A nanobody against a Pseudonocardia cold-shock protein, round by round

The target is a cold-shock protein from Pseudonocardia, and the sequence used may be only one domain of it. Proteins of this family are small β-barrels that bind nucleic acids. The binder is a nanobody of 125 residues, numbered here sequentially along the chain.

Target sequence: MAEGTVMWFDAERGVGRIAVDGGGELLVHYTQIDGGGRQSLRENDRVSFTVQASESGPRAVRVYTT
Starting nanobody: QVQLVETGGGLVQAGGSLRLSCAASGRTSRIQIIAWFRQAPGTEREFVALINRGGATVYADSVKGRFVISRDNDKNMAYLQMNSLKSEDTAIYYCGATVKYYGAGNGRPEYKFYWGQGTQVTVSS

A model of the two together, with the target as the first chain:
Amino acid sequence: MAEGTVMWFDAERGVGRIAVDGGGELLVHYTQIDGGGRQSLRENDRVSFTVQASESGPRAVRVYTT
Amino acid sequence: QVQLVETGGGLVQAGGSLRLSCAASGRTSRIQIIAWFRQAPGTEREFVALINRGGATVYADSVKGRFVISRDNDKNMAYLQMNSLKSEDTAIYYCGATVKYYGAGNGRPEYKFYWGQGTQVTVSS
Repeated sequence: MAEGTVMWFDAERGVGRIAVDGGGELLVHYTQIDGGGRQSLRENDRVSFTVQASESGPRAVRVYTT
Repeated sequence: QVQLVETGGGLVQAGGSLRLSCAASGRTSRIQIIAWFRQAPGTEREFVALINRGGATVYADSVKGRFVISRDNDKNMAYLQMNSLKSEDTAIYYCGATVKYYGAGNGRPEYKFYWGQGTQVTVSS
């Protein structure tokens, strides 16, 4: 379980980036956002997530605002 | 374009240690993240550890406290020190790198991930 801050989220494309506490930036896809039906994030939201492998490298999964 | 080559894999007894190396070449100045992954037979590829350009790190819970990722930016190398190895650490280990590209004019960067070829680590009892 890791934590971070949303850098940006493009609601049209359903993708964004999270600045990870402790280092790095990770991709987030809207399908991984667990917001009670809302699949979007806002800049500067604090989030919790797990890092998972994907074909395009490390990715944030099971992302929710805290 | 970036190329990555892993070395240092092999056979090691449980409880032992092994150090993997990841050599990056090509346009390496834009590498943001170097990461290690692993894949055991019959499983999905699993995240192991990452290190950013500034040296901050993230580890999978399964390796935290046993594995240490590091990088040497002058040599374009990353390393994975694996200690207290267990049979479940047996896998092909891959390094990879996230490279950041700046788009034309409007400011939003793009990212591409490059994979290495993998190196086998086998932990025997």

The starting design lies across two patches of the target. One runs through Gly22, Gly23, Gly24 and Glu25, where a loop passes into a strand. The other runs from Val51 to Pro58, a strand end and the loop after it. CDR2 covers the glycines with Asn52 and Ala56, while its Val58 rests on the target's Val51. In CDR1, Ile33 sits against Gly24. In CDR3, Tyr111 lies on Arg17 and hydrogen-bonds to Glu25, Arg108 rests on Trp8, and Phe113 packs against Ser56, Gly57 and Pro58. Framework residues Phe37, Phe47 and Trp115 support the second patch.

No binding was measured for anything described here: the structures and the outcomes are all computed. Each round tests one or two replacements on the parent, meaning the best design so far.

The first round pairs Asn52→Leu with Ala56→Leu, both in CDR2. Versus the parent, the double variant is predicted to bind worse, so the starting design remains the parent. Asn52 and Ala56 had been resting on the target's Gly23 and Gly22. The model doesn't settle on a placement for the variant, so its new contacts can't be read. Two bulky, greasy side chains may simply be too large for this glycine stretch, but the pair can't be separated.

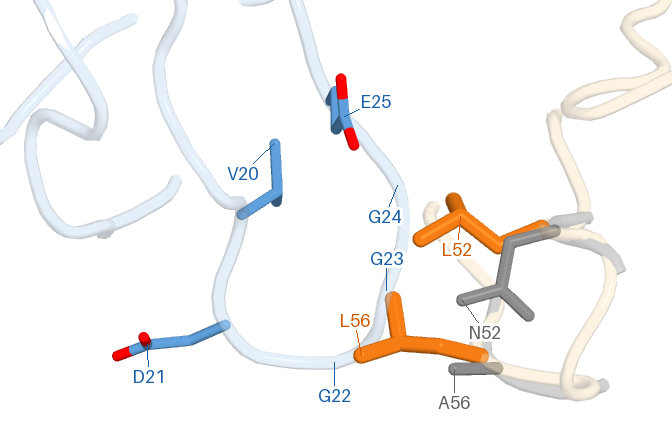
Asn52→Leu and Ala56→Leu laid onto the parent's pose, with the old side chains in gray, the new ones in orange and the target's Val20, Asp21, Gly22, Gly23, Gly24 and Glu25 in blue. These views use one predicted model apiece and draw its polar contacts as dashes; the text counts only contacts that most of the models share.

The next round also stays in CDR2, with Ala56→Ser and Val58→Ile. When the two are introduced into the parent, predicted binding to the target improves, and both are carried forward. Ser56 still packs on Gly22. Ile58 keeps Val51 and adds the target's Ala2, as a slightly larger hydrophobic side chain might. Elsewhere, Asn52 now reaches Gly24 and Arg108 forms a salt bridge with the target's Asp10. Which replacement matters more is not known.

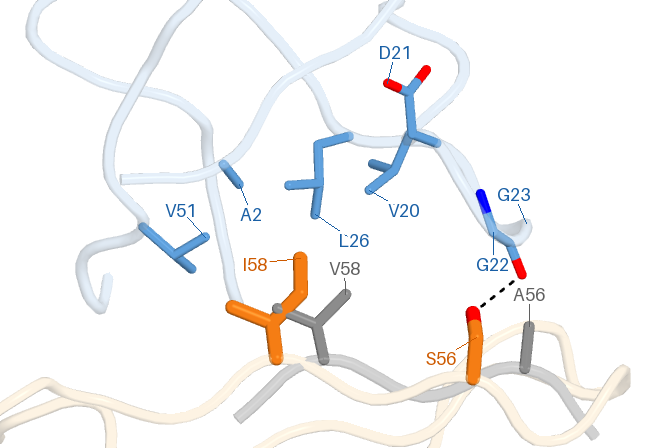
Val58→Ile and Ala56→Ser in close-up, with the target's Ala2, Val20, Asp21, Gly22, Gly23, Leu26 and Val51.

Round three turns to CDR3 with Lys112→Glu. Following this replacement, the complex shows improved predicted binding, and Glu112 joins the parent. The change reverses a charge, yet neither Lys112 nor Glu112 has a steady contact with the target. The one gain is at a neighbor in the loop, where the binder's Lys100 now packs on the target's Glu25. The contacts don't show how position 112 brings this about.

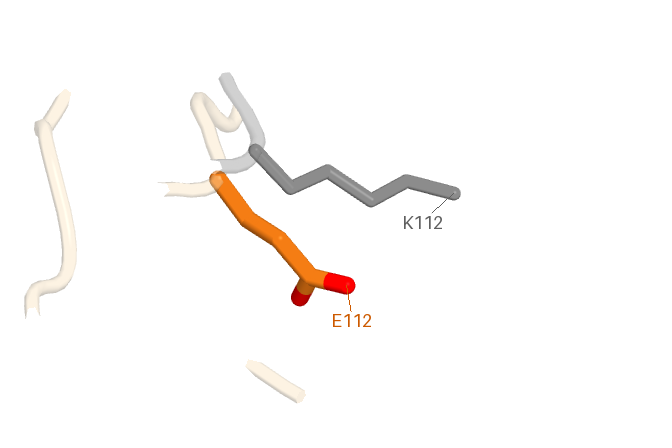
Lys112→Glu in close-up, with no target residue near enough to be drawn.

Round four combines Ile58→Val in CDR2 with Tyr111→Pro in CDR3. Versus the parent, this variant is predicted to bind far worse, and the parent is kept. Ile58 had been packing on Ala2 and Val51, and Tyr111 on Arg17 and Glu25, with a hydrogen bond to Glu25. The variant has no dependable modelled placement. Proline can offer neither an aromatic ring nor a hydroxyl, which may account for part of the loss, though the smaller Val58 could contribute too.

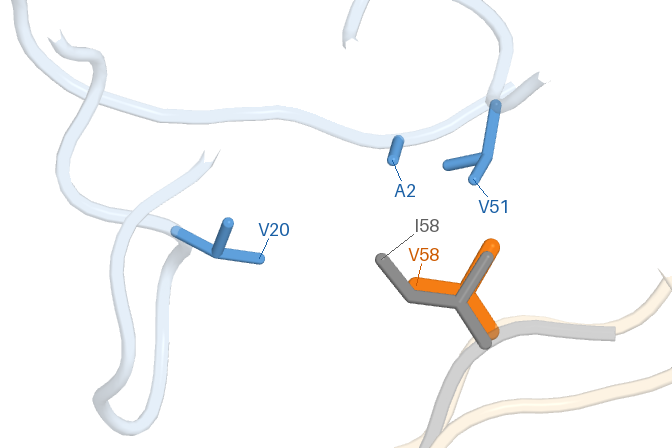
Ile58→Val in close-up, with the target's Ala2, Val20 and Val51.

Round five tries Asn52→Leu again, now with Ser56→Val. When both are introduced into the parent, predicted binding declines sharply, and neither is kept. In the parent, the side chain of Asn52 hydrogen-bonds to the backbone of Gly22 and Gly23. Leu52 can't do that, though it packs on Val20, Gly23 and Gly24, and Val56 still touches Gly22. Ile33 loses Gly24 and Lys100 loses Glu25. More greasy contact at position 52 evidently doesn't compensate, perhaps because the polar contacts are gone.

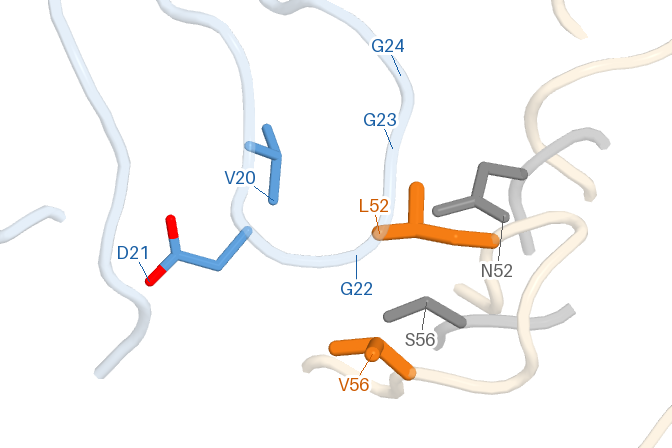
Asn52→Leu and Ser56→Val in close-up, with the target's Val20, Asp21, Gly22, Gly23 and Gly24.

Round six places a long, charged side chain at the same spot, Asn52→Arg, together with Ile58→Val. Following these replacements, the complex shows severely impaired predicted binding, and the parent is unchanged. Again the model finds no reliable placement, so only the parent's contacts can be described: Asn52 on the glycines, Ile58 on Ala2 and Val51. Arginine's bulk is a plausible problem beside the glycines, but the result belongs to the pair.

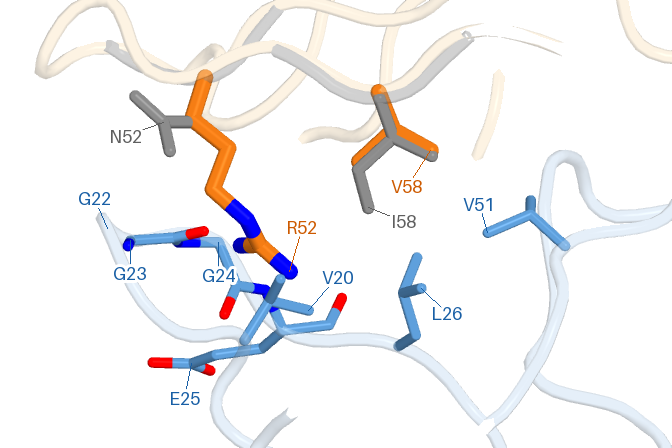
Asn52→Arg and Ile58→Val laid onto the parent's pose, with the target's Val20, Gly22, Gly23, Gly24, Glu25, Leu26 and Val51.

Round seven tests a single replacement in CDR3, Tyr111→Thr. Versus the parent, it is predicted to bind far worse, and Tyr111 stays. The tyrosine packs on Arg17 and Glu25 and hydrogen-bonds to Glu25. Thr111 makes only glancing contact with Arg17 and Leu27, and Lys100 comes away from Glu25. Threonine keeps a hydroxyl but has no ring and is much smaller, so the likely reason is lost reach and surface.

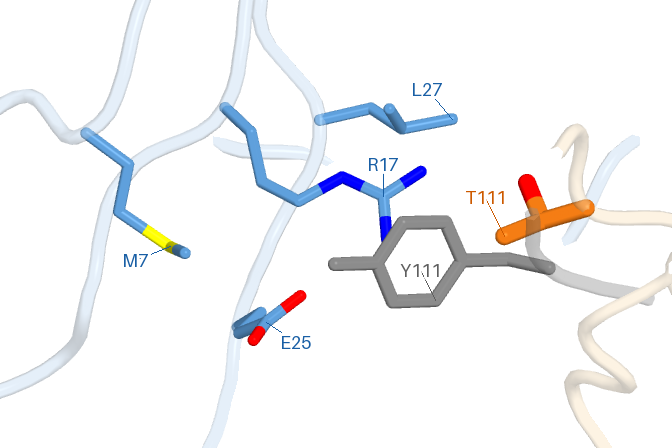
Tyr111→Thr in close-up, with the target's Met7, Arg17, Glu25 and Leu27.

Round eight joins Ser56→Asn in CDR2 to Phe113→Tyr in CDR3. When they are introduced into the parent, predicted binding falls a long way, and both are dropped. The contacts give little warning. Asn56 still packs on Gly22 and gains a side-chain hydrogen bond to the backbone of Asp21, while Tyr113 touches the same Ser56, Gly57 and Pro58 of the target as the phenylalanine did. One possibility is that the added hydroxyl is poorly suited to a greasy contact, but the pairing leaves that open.

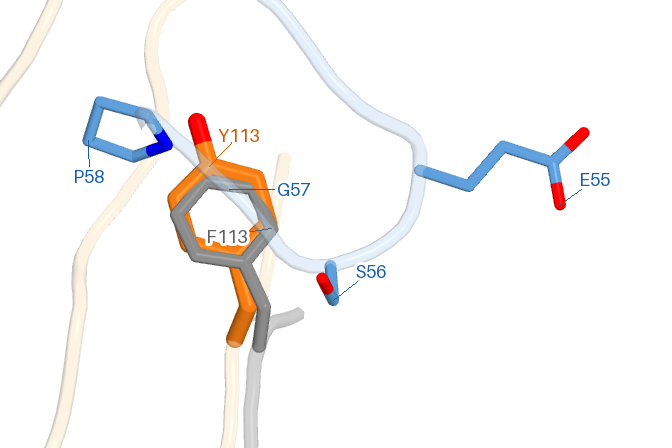
Phe113→Tyr in close-up, with the target's Glu55, Ser56, Gly57 and Pro58.

Round nine is Asn52→Ser alone. Following this replacement, the complex shows improved predicted binding, and Ser52 enters the parent. On contacts alone this is surprising: the hydrogen bonds from Asn52 to the backbone of Gly22 and Gly23 disappear, leaving Ser52 packed on Gly23. A smaller polar side chain may fit the glycines more comfortably, which would matter more than the bonds given up.

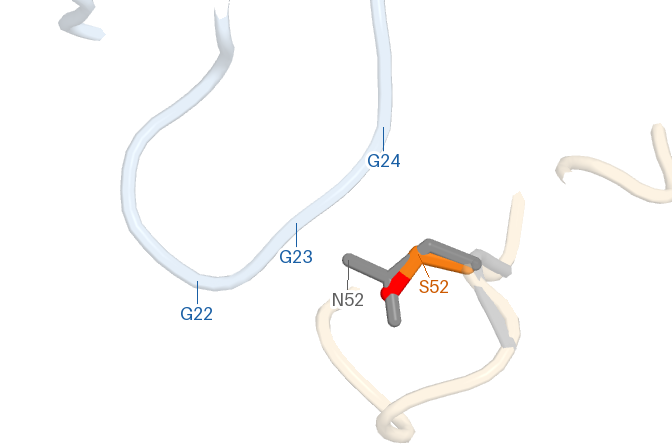
Asn52→Ser in close-up, with the target's Gly22, Gly23 and Gly24.

Round ten changes two CDR3 residues, Arg108→Gly and Tyr111→Arg. Versus the parent, the pair is predicted to bind far worse, and the parent stands. Gly108 gives up both the packing on Trp8 and the salt bridge with Asp10. Arg111 does form a salt bridge with Glu25 and still packs on Arg17, but it also brings like charge close to that arginine. Lost attraction at one position and repulsion at the other could both contribute.

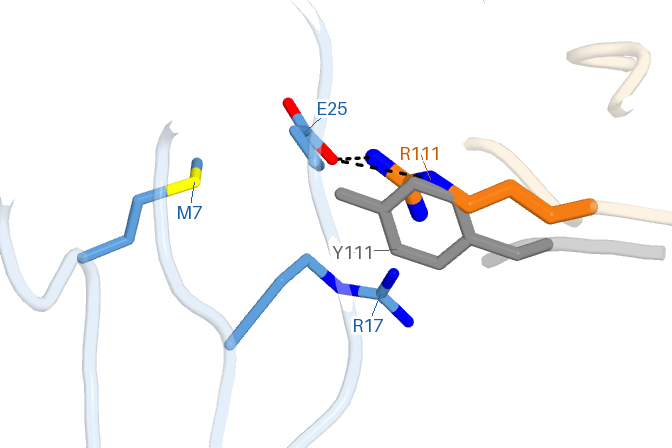
Tyr111→Arg in close-up, with the target's Met7, Arg17 and Glu25.

Round eleven returns position 56 to its starting residue with Ser56→Ala, and adds Thr98→Ser at the start of CDR3. When both are introduced into the parent, predicted binding improves, and both are carried forward. Ser56 loses its side-chain hydrogen bond to the backbone of Asp21, while Ala56 still packs on Gly22. Thr98 had scarcely met Pro58, and Ser98 has no steady contact. Meanwhile Ile33 gains Leu26, and Ser52 gains a hydrogen bond to the backbone of Gly23. Perhaps the smaller side chains let the neighbors settle closer, but the two changes can't be told apart.

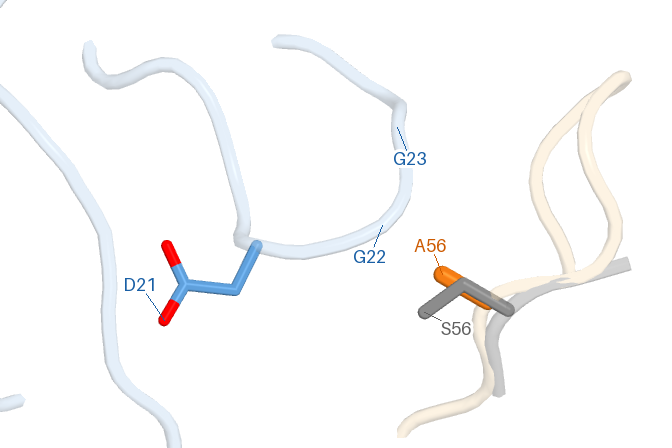
Ser56→Ala in close-up, with the target's Asp21, Gly22 and Gly23.

Round twelve pairs Gln32→Tyr in CDR1 with Phe113→Val in CDR3. Following these replacements, the complex shows strongly impaired predicted binding, and neither is kept. The side chain of Gln32 had hydrogen-bonded to the backbone of Glu25. Tyr32 instead bonds to Arg17 and packs on Gly24 and Glu25. Val113 keeps Ser56 and Gly57 but loses Pro58, as a smaller side chain might. Ile33, Ile58 and Lys100 each lose a contact as well.

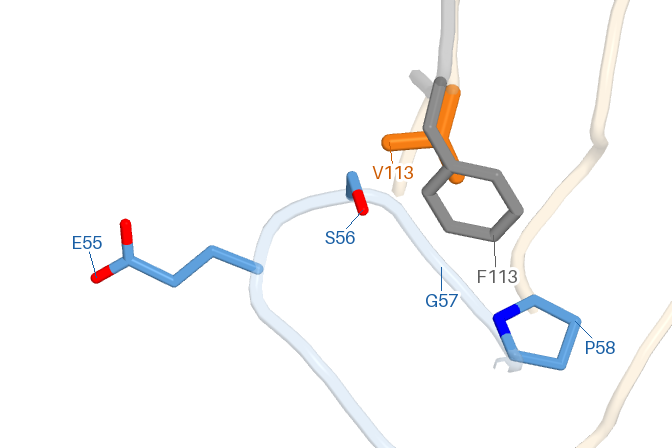
Phe113→Val in close-up, with the target's Glu55, Ser56, Gly57 and Pro58.

Round thirteen is Ile33→Thr, in CDR1. Versus the parent, it is predicted to bind far worse, and Ile33 is retained. Isoleucine packs on Gly24 and Leu26, whereas Thr33 only grazes Glu25. Gln32, Ile58 and Lys100 also lose contacts. Swapping a hydrophobic side chain for a smaller, more polar one beside Leu26 is the probable cause.

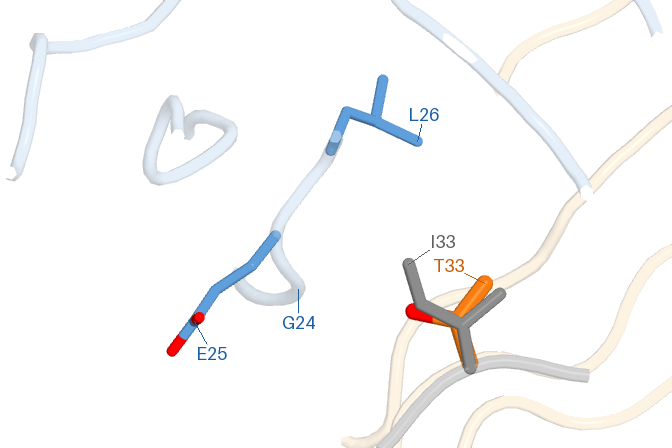
Ile33→Thr in close-up, with the target's Gly24, Glu25 and Leu26.

Round fourteen isolates position 113 with Phe113→Thr. When it is introduced into the parent, predicted binding declines, and the phenylalanine stays. Thr113 gains a side-chain hydrogen bond to the backbone of Ser56 and still packs on Ser56 and Gly57, but it loses Pro58. Leu50 picks up Val51, while Ile58 loses Phe49 and Trp115 loses its bond to the backbone of Glu55. The new hydrogen bond seems not to repay the lost aromatic surface.

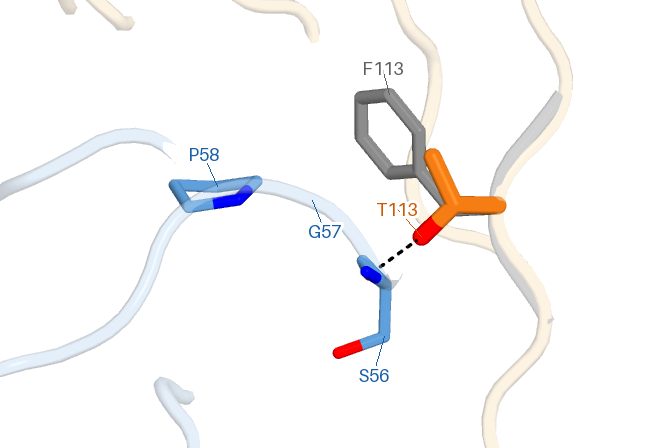
Phe113→Thr in close-up, with the target's Ser56, Gly57 and Pro58.

Round fifteen combines Ile58→Val with Tyr111→Trp. Following the two replacements, the complex shows far weaker predicted binding, and the parent holds. Val58 keeps Ala2 and Val51 but drops Val20 and Phe49. Trp111 still packs on Arg17 and Glu25, without the hydrogen bond to Glu25. A ring alone may therefore not be enough at 111, though the smaller Val58 shares in this result.

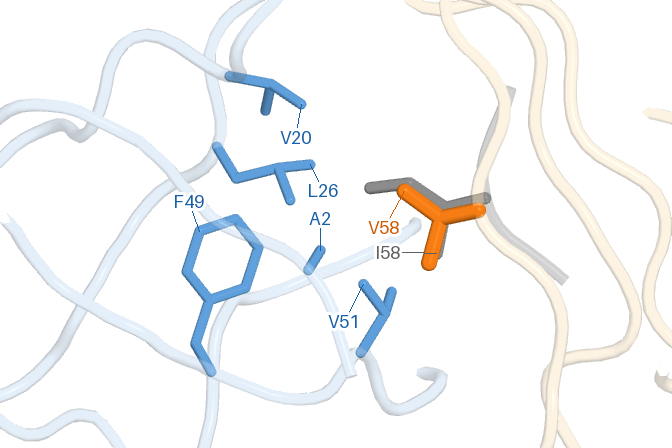
Ile58→Val in close-up, with the target's Ala2, Val20, Leu26, Phe49 and Val51.

Round sixteen brings Ala56→His together with Phe113→Tyr. Versus the parent, this variant is predicted to bind far worse, and both residues revert. His56 packs on Asp21 and Gly22 and hydrogen-bonds to the backbone of Asp21, and Tyr113 keeps all of the phenylalanine's contacts. The losses lie nearby, at Gln32, Ile33 and Ser52. A bulky ring at 56 may disturb those neighbors, but Tyr113 can't be excluded.

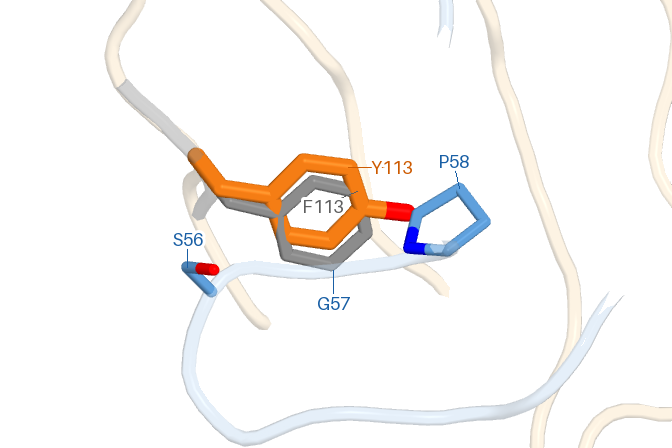
Phe113→Tyr in close-up, with the target's Ser56, Gly57 and Pro58.

Round seventeen is Ser52→Asn on its own, putting the starting residue back into the improved background. When it is introduced into the parent, predicted binding drops steeply, and Ser52 stays. Asn52 hydrogen-bonds to the backbone of both Gly22 and Gly23, one more than Ser52 manages. Yet Gln32 loses its bond to Glu25, Ile33 loses Leu26 and Ile58 loses Val20. The larger side chain may cost its neighbors more than it gains.

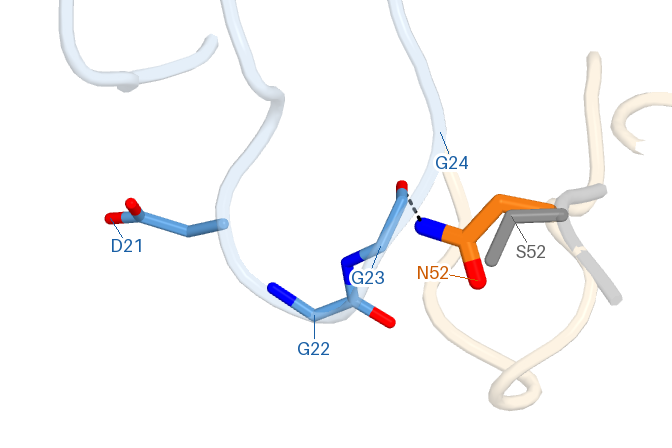
Ser52→Asn in close-up, with the target's Asp21, Gly22, Gly23 and Gly24.

The best design overall is therefore the parent left by round eleven. It differs from the start by Asn52→Ser, Val58→Ile, Thr98→Ser and Lys112→Glu, with Ala56 back where it began, and it is predicted to bind far better than the starting nanobody.

Best design: QVQLVETGGGLVQAGGSLRLSCAASGRTSRIQIIAWFRQAPGTEREFVALISRGGATIYADSVKGRFVISRDNDKNMAYLQMNSLKSEDTAIYYCGASVKYYGAGNGRPEYEFYWGQGTQVTVSS

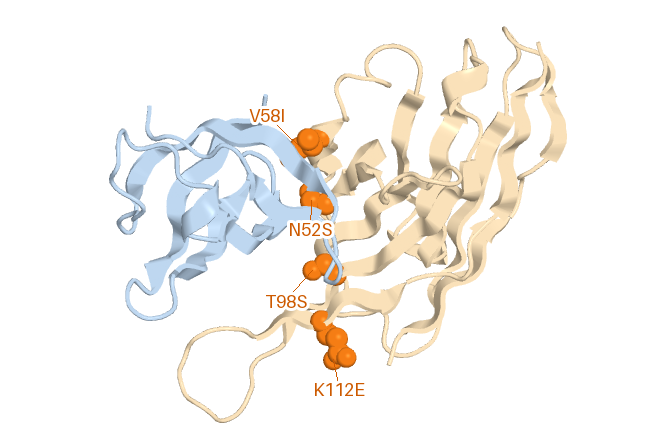
The whole final complex, with the target in pale blue, the binder in pale orange and the side chains that differ from the start as orange spheres.

What the predictions favor is a binder that stays small over the glycines and greasy or aromatic around them. Position 52 does best with serine: asparagine is worse in a direct test, and leucine and arginine fail in combinations. Position 56 seems to want alanine or serine, since leucine, valine, asparagine and histidine all appear in losing pairs. Extra hydrogen bonds to the backbone here are no guarantee of better binding.

Around that patch, position 33 needs a hydrophobic side chain against Gly24 and Leu26. Position 58 probably prefers isoleucine, which covers Ala2, Val20, Phe49 and Val51 more fully than valine, though it was never tested alone. Position 111 calls for tyrosine, which offers both a ring for Arg17 and a hydrogen bond to Glu25. Threonine clearly fails there, and proline, arginine and tryptophan fail in company. Position 113 favors phenylalanine against Ser56, Gly57 and Pro58; threonine is worse alone, and valine and tyrosine only appear in losing pairs.

Charge matters at the edges. Arg108 pairs with Asp10 and Lys100 with Glu25, so both are sensible to keep, while a positive charge facing Arg17 is best avoided. Glu112 helps without touching the target, a reminder that contacts don't explain everything.